Changing a minibinder against an archaeal SET domain-containing protein

The target is a SET domain-containing protein from Archaea.

Target sequence: MPDIVVKKSRISGIGVFAARDFKEGDIVLKWDTGYILTKAEFEKMTREDKRYITFFDKKYVFMQPPERYVNHSCNPNTIGKDFCDVANKDISKGEEITSDYSDYADEDLNFECRCKGKSCKGFVKYQAPKDNI

Starting minibinder: MISEASRERARESSKRYAPGFTPEVERRIERYLETGEPPLPPAELARRAAEDDADAAALFLFHEILWLLRRQQ

Here is the predicted structure of the unmutated complex.
């Protein structure tokens, strides 16, 4: 039986959903890291392709299906660890799997957030570090 | 130019992760592989998948995986 399924999102487009229960600390998705870009290669990618590039551990990972369909939430149920989406709380079967995209960007992000969470800020924004660098 | 192994990988992945992977979806995938044409434009498949069309979601996932395998050869 699969751990996840891909179907209509409650957030945006299609999304990834738990096909079983997960406990805090469980690996929900292991990322395919077979396609890692240099910064120069990343900068040549189209805007559309850049949507699927995750900056993690100083690497530009071109995310593959199904993990590329994990949607953003300001209060996500996973966190990135060891190139995996790891449950940061218990997740019930049928819940949408989410992550916080602001943790994975190397460029400014600014788009409307539709996660509908109680703590939602209404947008996803990453700003390059100011001062001291 | 897509290898038979890549076609099978795309079919298996779509079958694994898309709950709408039915015999009808399999027939449409066979026709797609035979003709080289997806059953609907990929943007239309994506749009229908986002509107809770489980068949479209399975076909879109298949198309996306096949396309990415082609790009990465």
């Amino acid at each position: 039986m699969p751990d996840i399924v891909v179907k209509k999102s409650r957030i945006s487009g299609i999304g990834v959903f738990a096909a079983r229960d997960f406990k805090e600390g469980d690996i929900v998705l292991k990322w395919d890291t077979g396609y890692i870009l240099t910064k120069a290669e990343f900068e040549k990618m189209t805007r559309e392709d850049k949507r699927y590039i995750t900056f993690f551990d100083k690497k530009y990972v071109f995310m593959q299906p199904p993990e590329r369909y994990v949607n953003h939430s300001c209060n996500p149920n996973t966190i990135g660890k060891d190139f995996c989406d790891v449950a940061n709380k218990d997740i019930s079967k049928g819940e949408e799997i989410t992550s916080d995209y602001s943790d994975y960007a190397d460029e400014d992000l600014n788009f409307e957030c539709r996660c509908k969470g109680k703590s939602c800020k209404g947008f996803v924004k990453y700003q390059a570090p100011k001062d001291n660098i | 130019m897509i290898s038979e192994a890549s076609r099978e990988r795309a079919r298996e992945s779509s079958k694994r992760y898309a709950p709408g992977f039915t015999p009808e979806v399999e027939r449409r995938i066979e026709r797609y592989l035979e003709t080289g044409e997806p059953p609907l434009p990929p943007a239309e498949l994506a749009r229908r998948a986002a509107e809770d069309d489980a068949d479209a979601a399975a076909l879109f996932l298949f198309h996306e995986i096949l396309w990415l395998l082609r790009r990465q050869q």

All structures and binding effects described here are computed estimates that only experiments could confirm.

With A18→T, the first candidate is predicted to grip the target worse than its parent, the best design so far and here the starting one. The binder's A18 sits in a loop and only grazes the target's V6. With threonine there, the binder can no longer be placed on the target with any certainty. A branched side chain may suit this loop less well, though so faint a contact explains little. A18 stays.

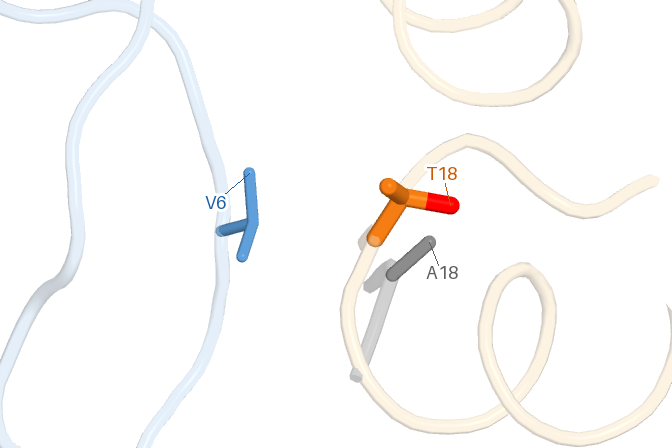
A18→T beside the target's V6, with the old side chain in gray, the new one in orange and target residues in blue. Only one of the repeated predictions is pictured each time, with dashes for its possible hydrogen bonds; the text counts only contacts that most of the models share.

The L68→Q variant shows poorer predicted binding. L68, in the binder's fourth helix, lies against the target's F62, P65 and R68, and the glutamine candidate has no reliable docked position. Glutamine is similar in size but ends in a polar amide, which probably makes a poor partner for the nonpolar rings of phenylalanine and proline. The leucine is kept.

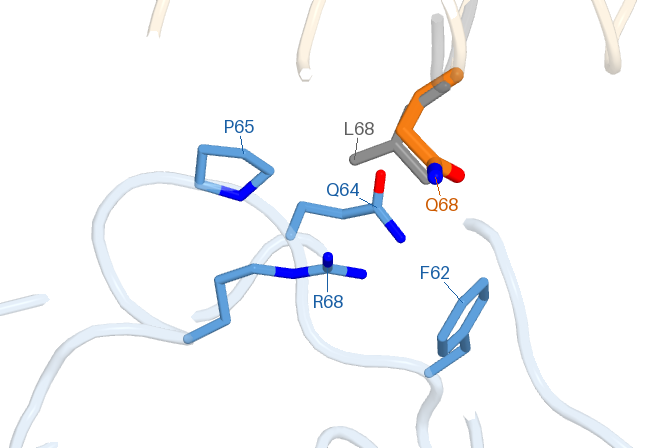
L68→Q laid onto the parent's pose, with the target's F62, Q64, P65 and R68.

P19→Y, compared with the parent, is predicted to reduce affinity for the target. The binder's P19 is a loop residue that just brushes the target's V5 and V6, both in a strand. Tyrosine offers much more surface, yet the candidate's placement becomes uncertain. Proline restricts the backbone and may help shape this loop, but the contacts do not reveal the cause. The change is dropped.

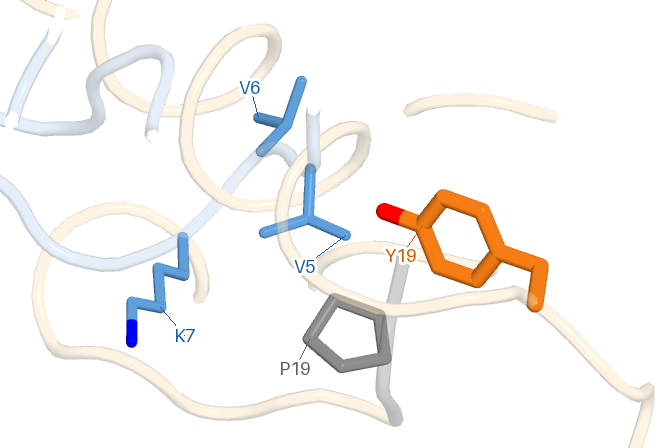
P19→Y laid onto the parent's pose, near the target's V5, V6 and K7.

Once A50→R is made, the binder is expected to hold the target more loosely than the parent does. A50, in the binder's third helix, rests against G13 in a target loop, and with arginine no dependable complex emerges. Glycine has no side chain, so a partner can come very close to its backbone. A methyl group plausibly fits where a long, charged arginine cannot, and A50 remains.

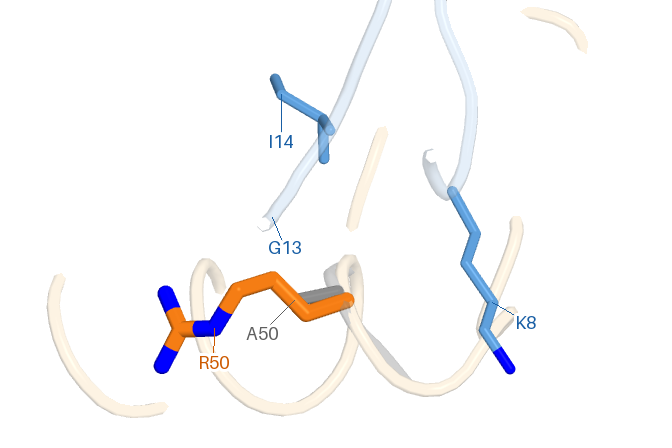
A50→R laid onto the parent's pose, with the target's K8, G13 and I14.

After D52→G, the binder is predicted to bind more loosely. D52 lies in a binder loop and touches the target's K8, whereas the glycine candidate's position on the target is unresolved. Glycine removes a negative side chain from beside a lysine and frees the backbone. Either could matter in this parent, which is left unchanged.

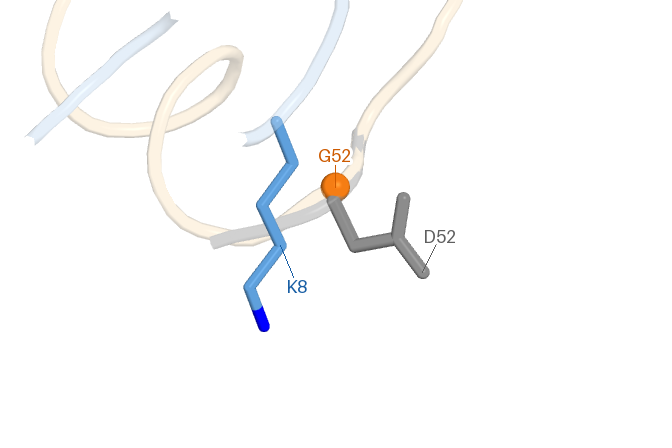
D52→G next to the target's K8.

I65→Y is expected to leave binding about as it is. In the binder's fourth helix, I65 leans on the target's P65. Tyrosine keeps that contact and adds a hydrogen bond to the proline's backbone. Elsewhere, the binder's L61 reaches the target's V6, and the binder's R71 reaches the target's F62. Extra contacts need not bring a gain, perhaps because a new hydrogen bond often just replaces one to water. I65 is retained.

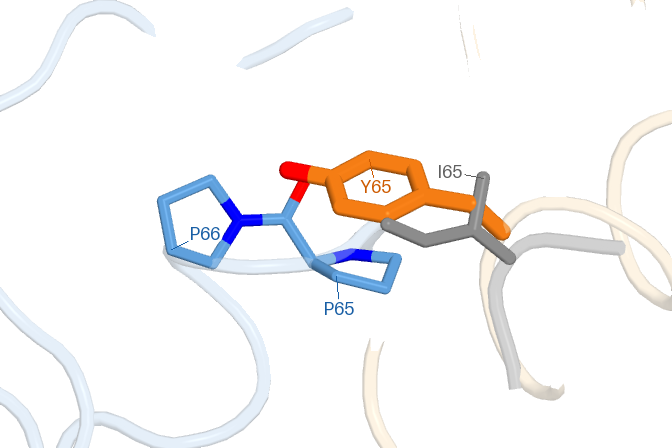
I65→Y with the target's P65 and P66.

With P19→A, this binder is predicted to grip the target worse. The light touch of the binder's proline on the target's V5 and V6 again gives way to an uncertain placement. Since both a small and a large replacement fare poorly, bulk alone is an unlikely explanation. The parent keeps its proline.

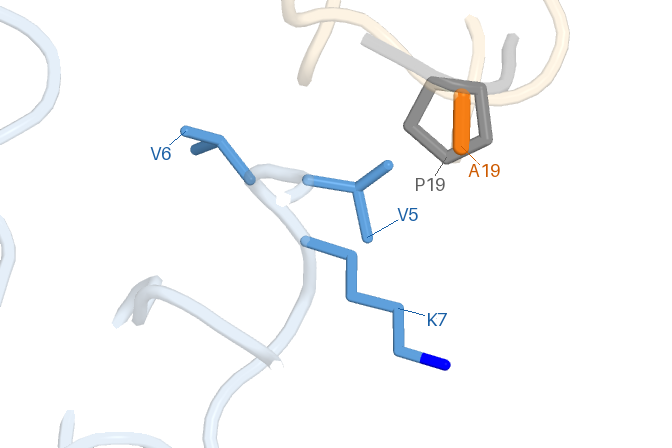
P19→A laid onto the parent's pose, near the target's V5, V6 and K7.

The Q72→R variant shows far better predicted binding. Q72, at the end of the binder's fourth helix, touches the target's Y35. Arginine keeps that contact, adds one with the target's G34, and forms a salt bridge, a pairing of opposite charges, with the target's D32. It seems well matched to this spot, with a long side chain to lie along the tyrosine and a positive tip for the aspartate. The binder's L61 and R71 also gain the target's V6 and F62, respectively, but they did so with I65→Y without benefit, which points to the arginine's own contacts. This candidate becomes the parent.

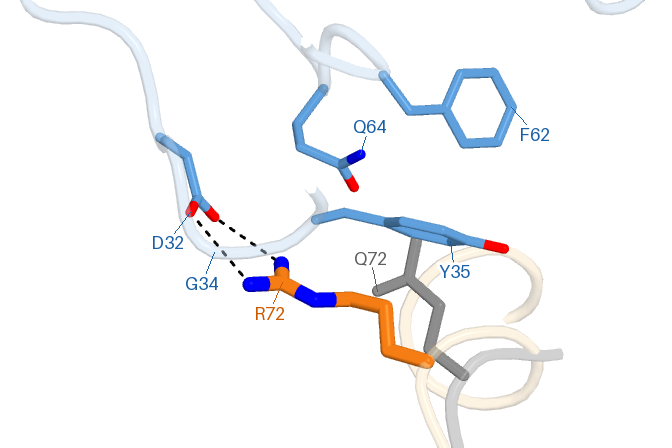
Q72→R among the target's D32, G34, Y35, F62 and Q64.

R71→Q, compared with the new parent, is predicted to roughly preserve affinity. The binder's R71, also in the fourth helix, forms a salt bridge with the target's D49 and lies against its F62. Glutamine makes no lasting contact with the target, yet little is lost. Salt bridges can look alike and differ greatly in value, and this one may barely repay the cost of drawing its charges away from water. With nothing gained, R71 stays.

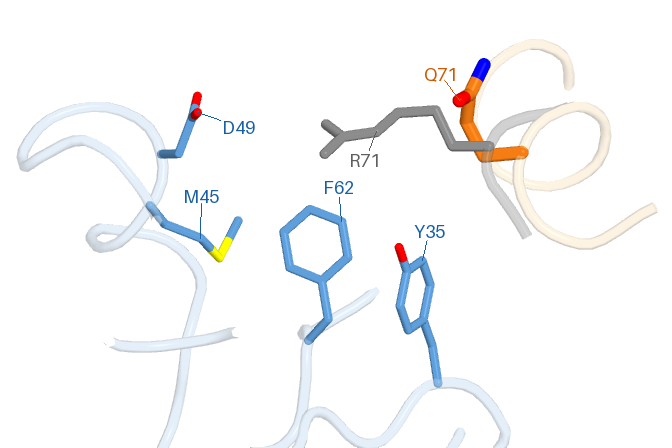
R71→Q with the target's Y35, M45, D49 and F62.

Once D52→S and F60→A are made together, the binder is expected to hold the target far more loosely than the parent does. The binder's D52 touches the target's K8, while F60, in the fourth helix, nestles against the target's I14 and Y69. The candidate has no trustworthy docked position. Stripping an aromatic ring from between those largely hydrophobic neighbors is a plausible cause, but position 52 has also been sensitive, and the two effects cannot be separated. Neither change is kept.

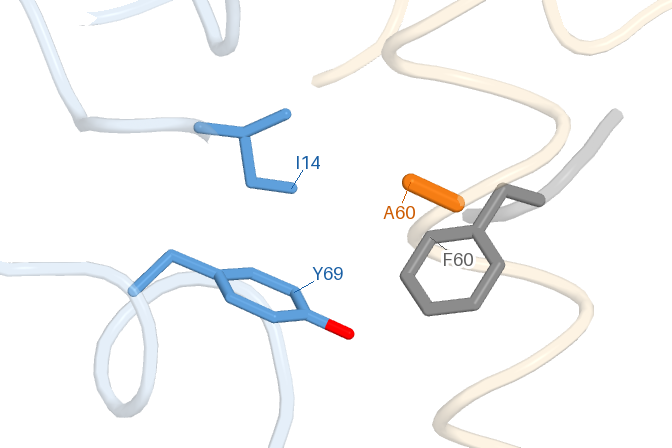
F60→A with the target's I14 and Y69.

After P19→E, the binder is predicted to bind much as before. In this parent the binder's P19 rests on the target's V5. Glutamate maintains that contact and adds a salt bridge with the target's K7. Proline is therefore replaceable here. The charge pair might offset a loss that tyrosine and alanine could not, although those were tried before R72 was present, and the newer parent may simply be more forgiving. P19 is carried forward.

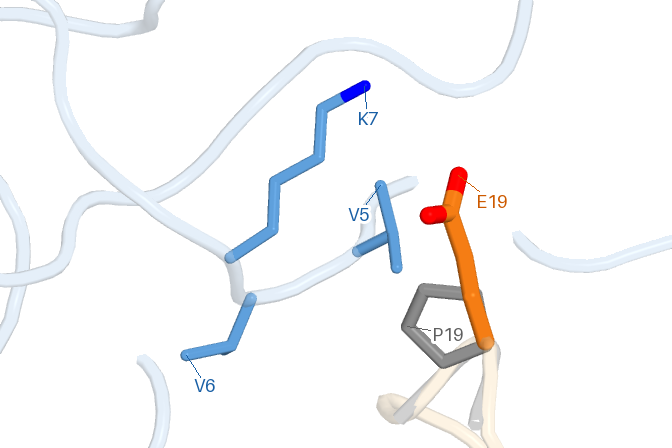
P19→E with the target's V5, V6 and K7.

R16→E together with L68→F is expected to weaken binding. R16, in the binder's first helix, skims the target's P2 and I4, and glutamate settles against P2. At the binder's position 68, phenylalanine keeps the target's P65 but trades F62 and R68 for Y35, M63 and Q64. The binder's P19 also meets the target's K7. The rigid ring may not fit the space that leucine fills, but the charge reversal at position 16 could also be responsible. Both changes are discarded.

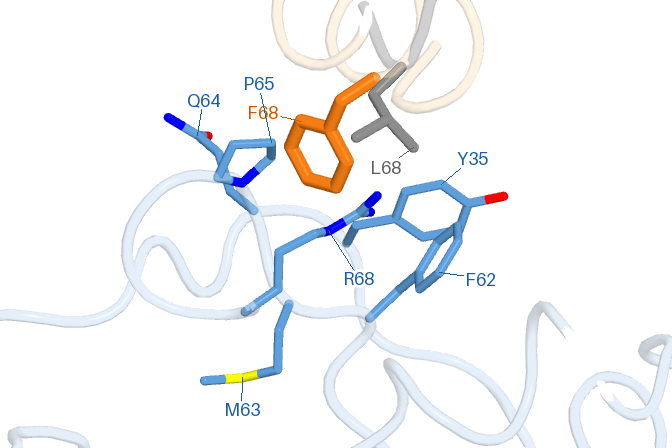
L68→F with the target's Y35, F62, M63, Q64, P65 and R68.

With W67→R, this binder is predicted to grip the target better. W67, in the binder's fourth helix, has no persistent contact with the target. The arginine lies close to the target's R68, where like charges would ordinarily repel, so the contacts do not explain the gain. Replacing a large hydrophobic group that finds no partner on the target might favor the binder's own fold, but that is conjecture. This candidate becomes the parent, carrying both R67 and R72.

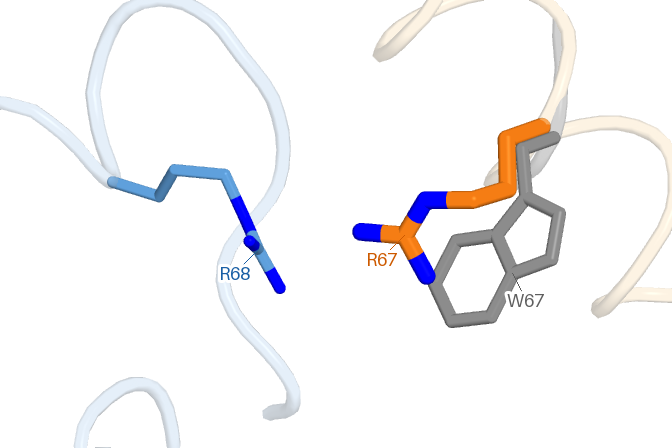
W67→R near the target's R68.

The R72→Q variant shows far poorer predicted binding. Restoring the binder's original glutamine removes the arginine that pairs with the target's D32 and lies along its G34 and Y35, and the complex becomes ill-defined. This mirrors the earlier gain, now with R67 present, and supports the inference that a long, positive side chain at this position anchors the end of the helix. R72 stays.

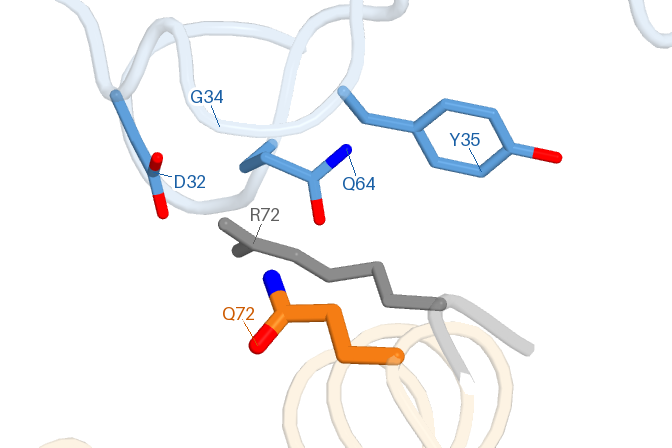
R72→Q laid onto the parent's pose, with the target's D32, G34, Y35 and Q64.

E64→M with R71→K, compared with the parent, is predicted to reduce affinity greatly. E64, in the binder's fourth helix, forms a salt bridge with the target's R68 and a hydrogen bond with its Y69, while the binder's R71 engages the target's D49 and F62. Neither replacement keeps a consistent contact, and the binder docks differently. Methionine cannot supply glutamate's charge, and losing R71's contacts cost little earlier, so E64→M is the likelier cause, though it is never tried alone. The parent stands.

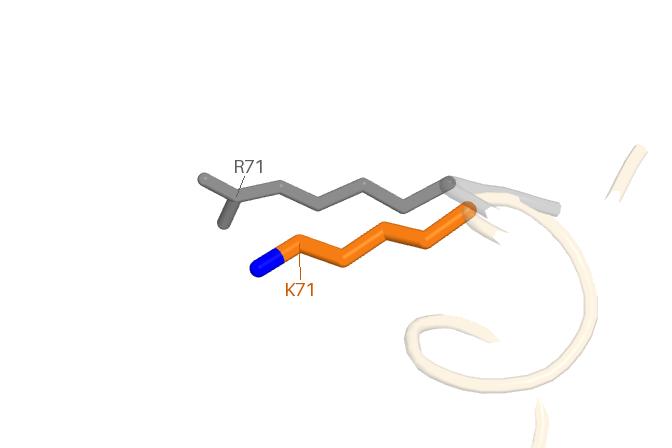
R71→K with the parent laid onto the candidate's pose, and no target residue near enough to draw.

Once S13→N is made, the binder is expected to hold the target about as tightly as the parent does. Position 13 is in the binder's first helix, and neither serine nor asparagine makes regular contact with the target. Exchanging small polar residues that engage nothing across the interface would reasonably matter little. S13 is retained.

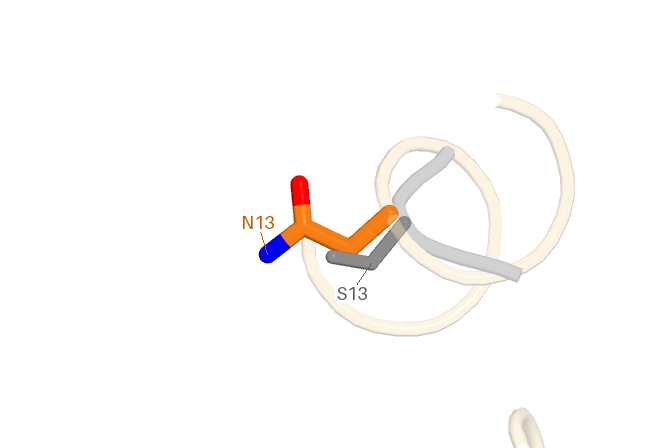
S13→N, with no target residue near enough to draw.

After D52→G and A57→T, the binder is predicted to bind tighter. In the binder's loop, glycine reduces position 52's contact with the target's K8 to a graze. In the fourth helix, A57 has no stable target contact, whereas threonine reaches the target's V6, against which its methyl group could sit well. D52→G alone was unfavorable, which makes T57 a tempting explanation, but that was in a parent without R67 or R72, and A57→T is never tried alone. The gain belongs to the pair, and both are kept.

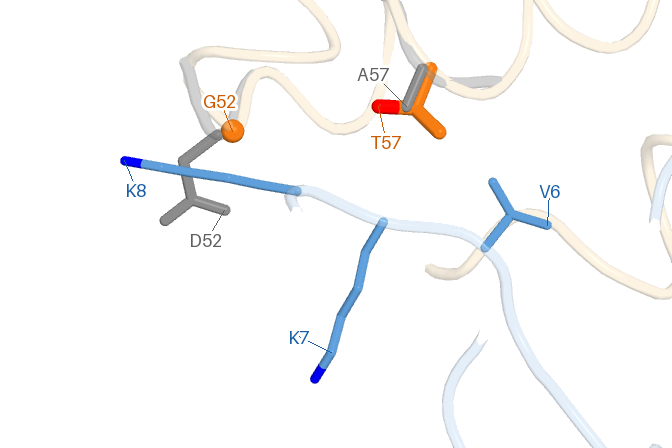
D52→G and A57→T with the target's V6, K7 and K8.

That candidate is the best design overall. It carries D52→G, A57→T, W67→R and Q72→R, and is predicted to bind far better than the starting design, with a confidently modelled interface.

Final minibinder: MISEASRERARESSKRYAPGFTPEVERRIERYLETGEPPLPPAELARRAAEGDADATALFLFHEILRLLRRRQ

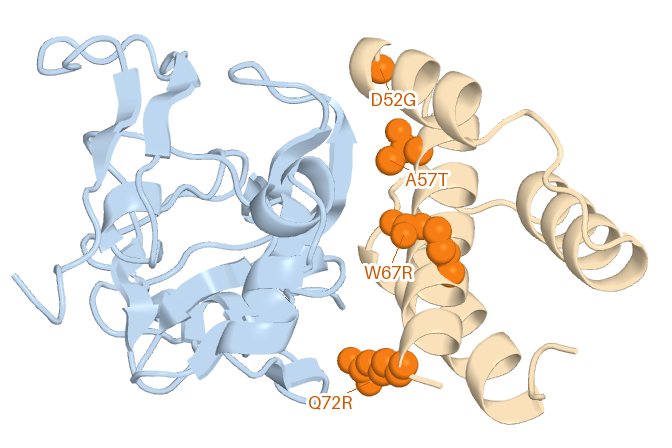
The whole final complex, with the target in pale blue, the binder in pale orange and side chains that differ from the start as orange spheres.

For this target, the predictions favor a binder whose fourth helix combines hydrophobic packing with well-placed charges. The clearest preference is arginine at binder position 72, which in the final model pairs with the target's D32 and lies along its G34, Y35 and Q64. They also favor leucine at 68, against the target's F62, P65 and R68. An aromatic residue at 60 for the target's I14 and Y69, and an acidic one at 64 for its R68 and Y69, look valuable, though both were altered only alongside other changes. Arginine is preferred to tryptophan at 67, for unclear reasons, and T57 with G52 is favored as a pair.

The binder's Y17 lies against the target's I4 and P66 and shares a backbone hydrogen bond with V6. Its L61 touches the target's V6 and Y69, and in the final model its R9 pairs with the target's D32. None of these was varied, so their importance is untested. Binder positions 13, 65 and 71 each tolerate a substitution. The predictions argue against glutamine at 68 or 72, a bulky charged residue at 50 facing the target's G13, threonine at 18, and tyrosine or alanine at 19. They also caution against trusting a contact on appearance alone, since a new hydrogen bond or salt bridge here can leave predicted binding unchanged.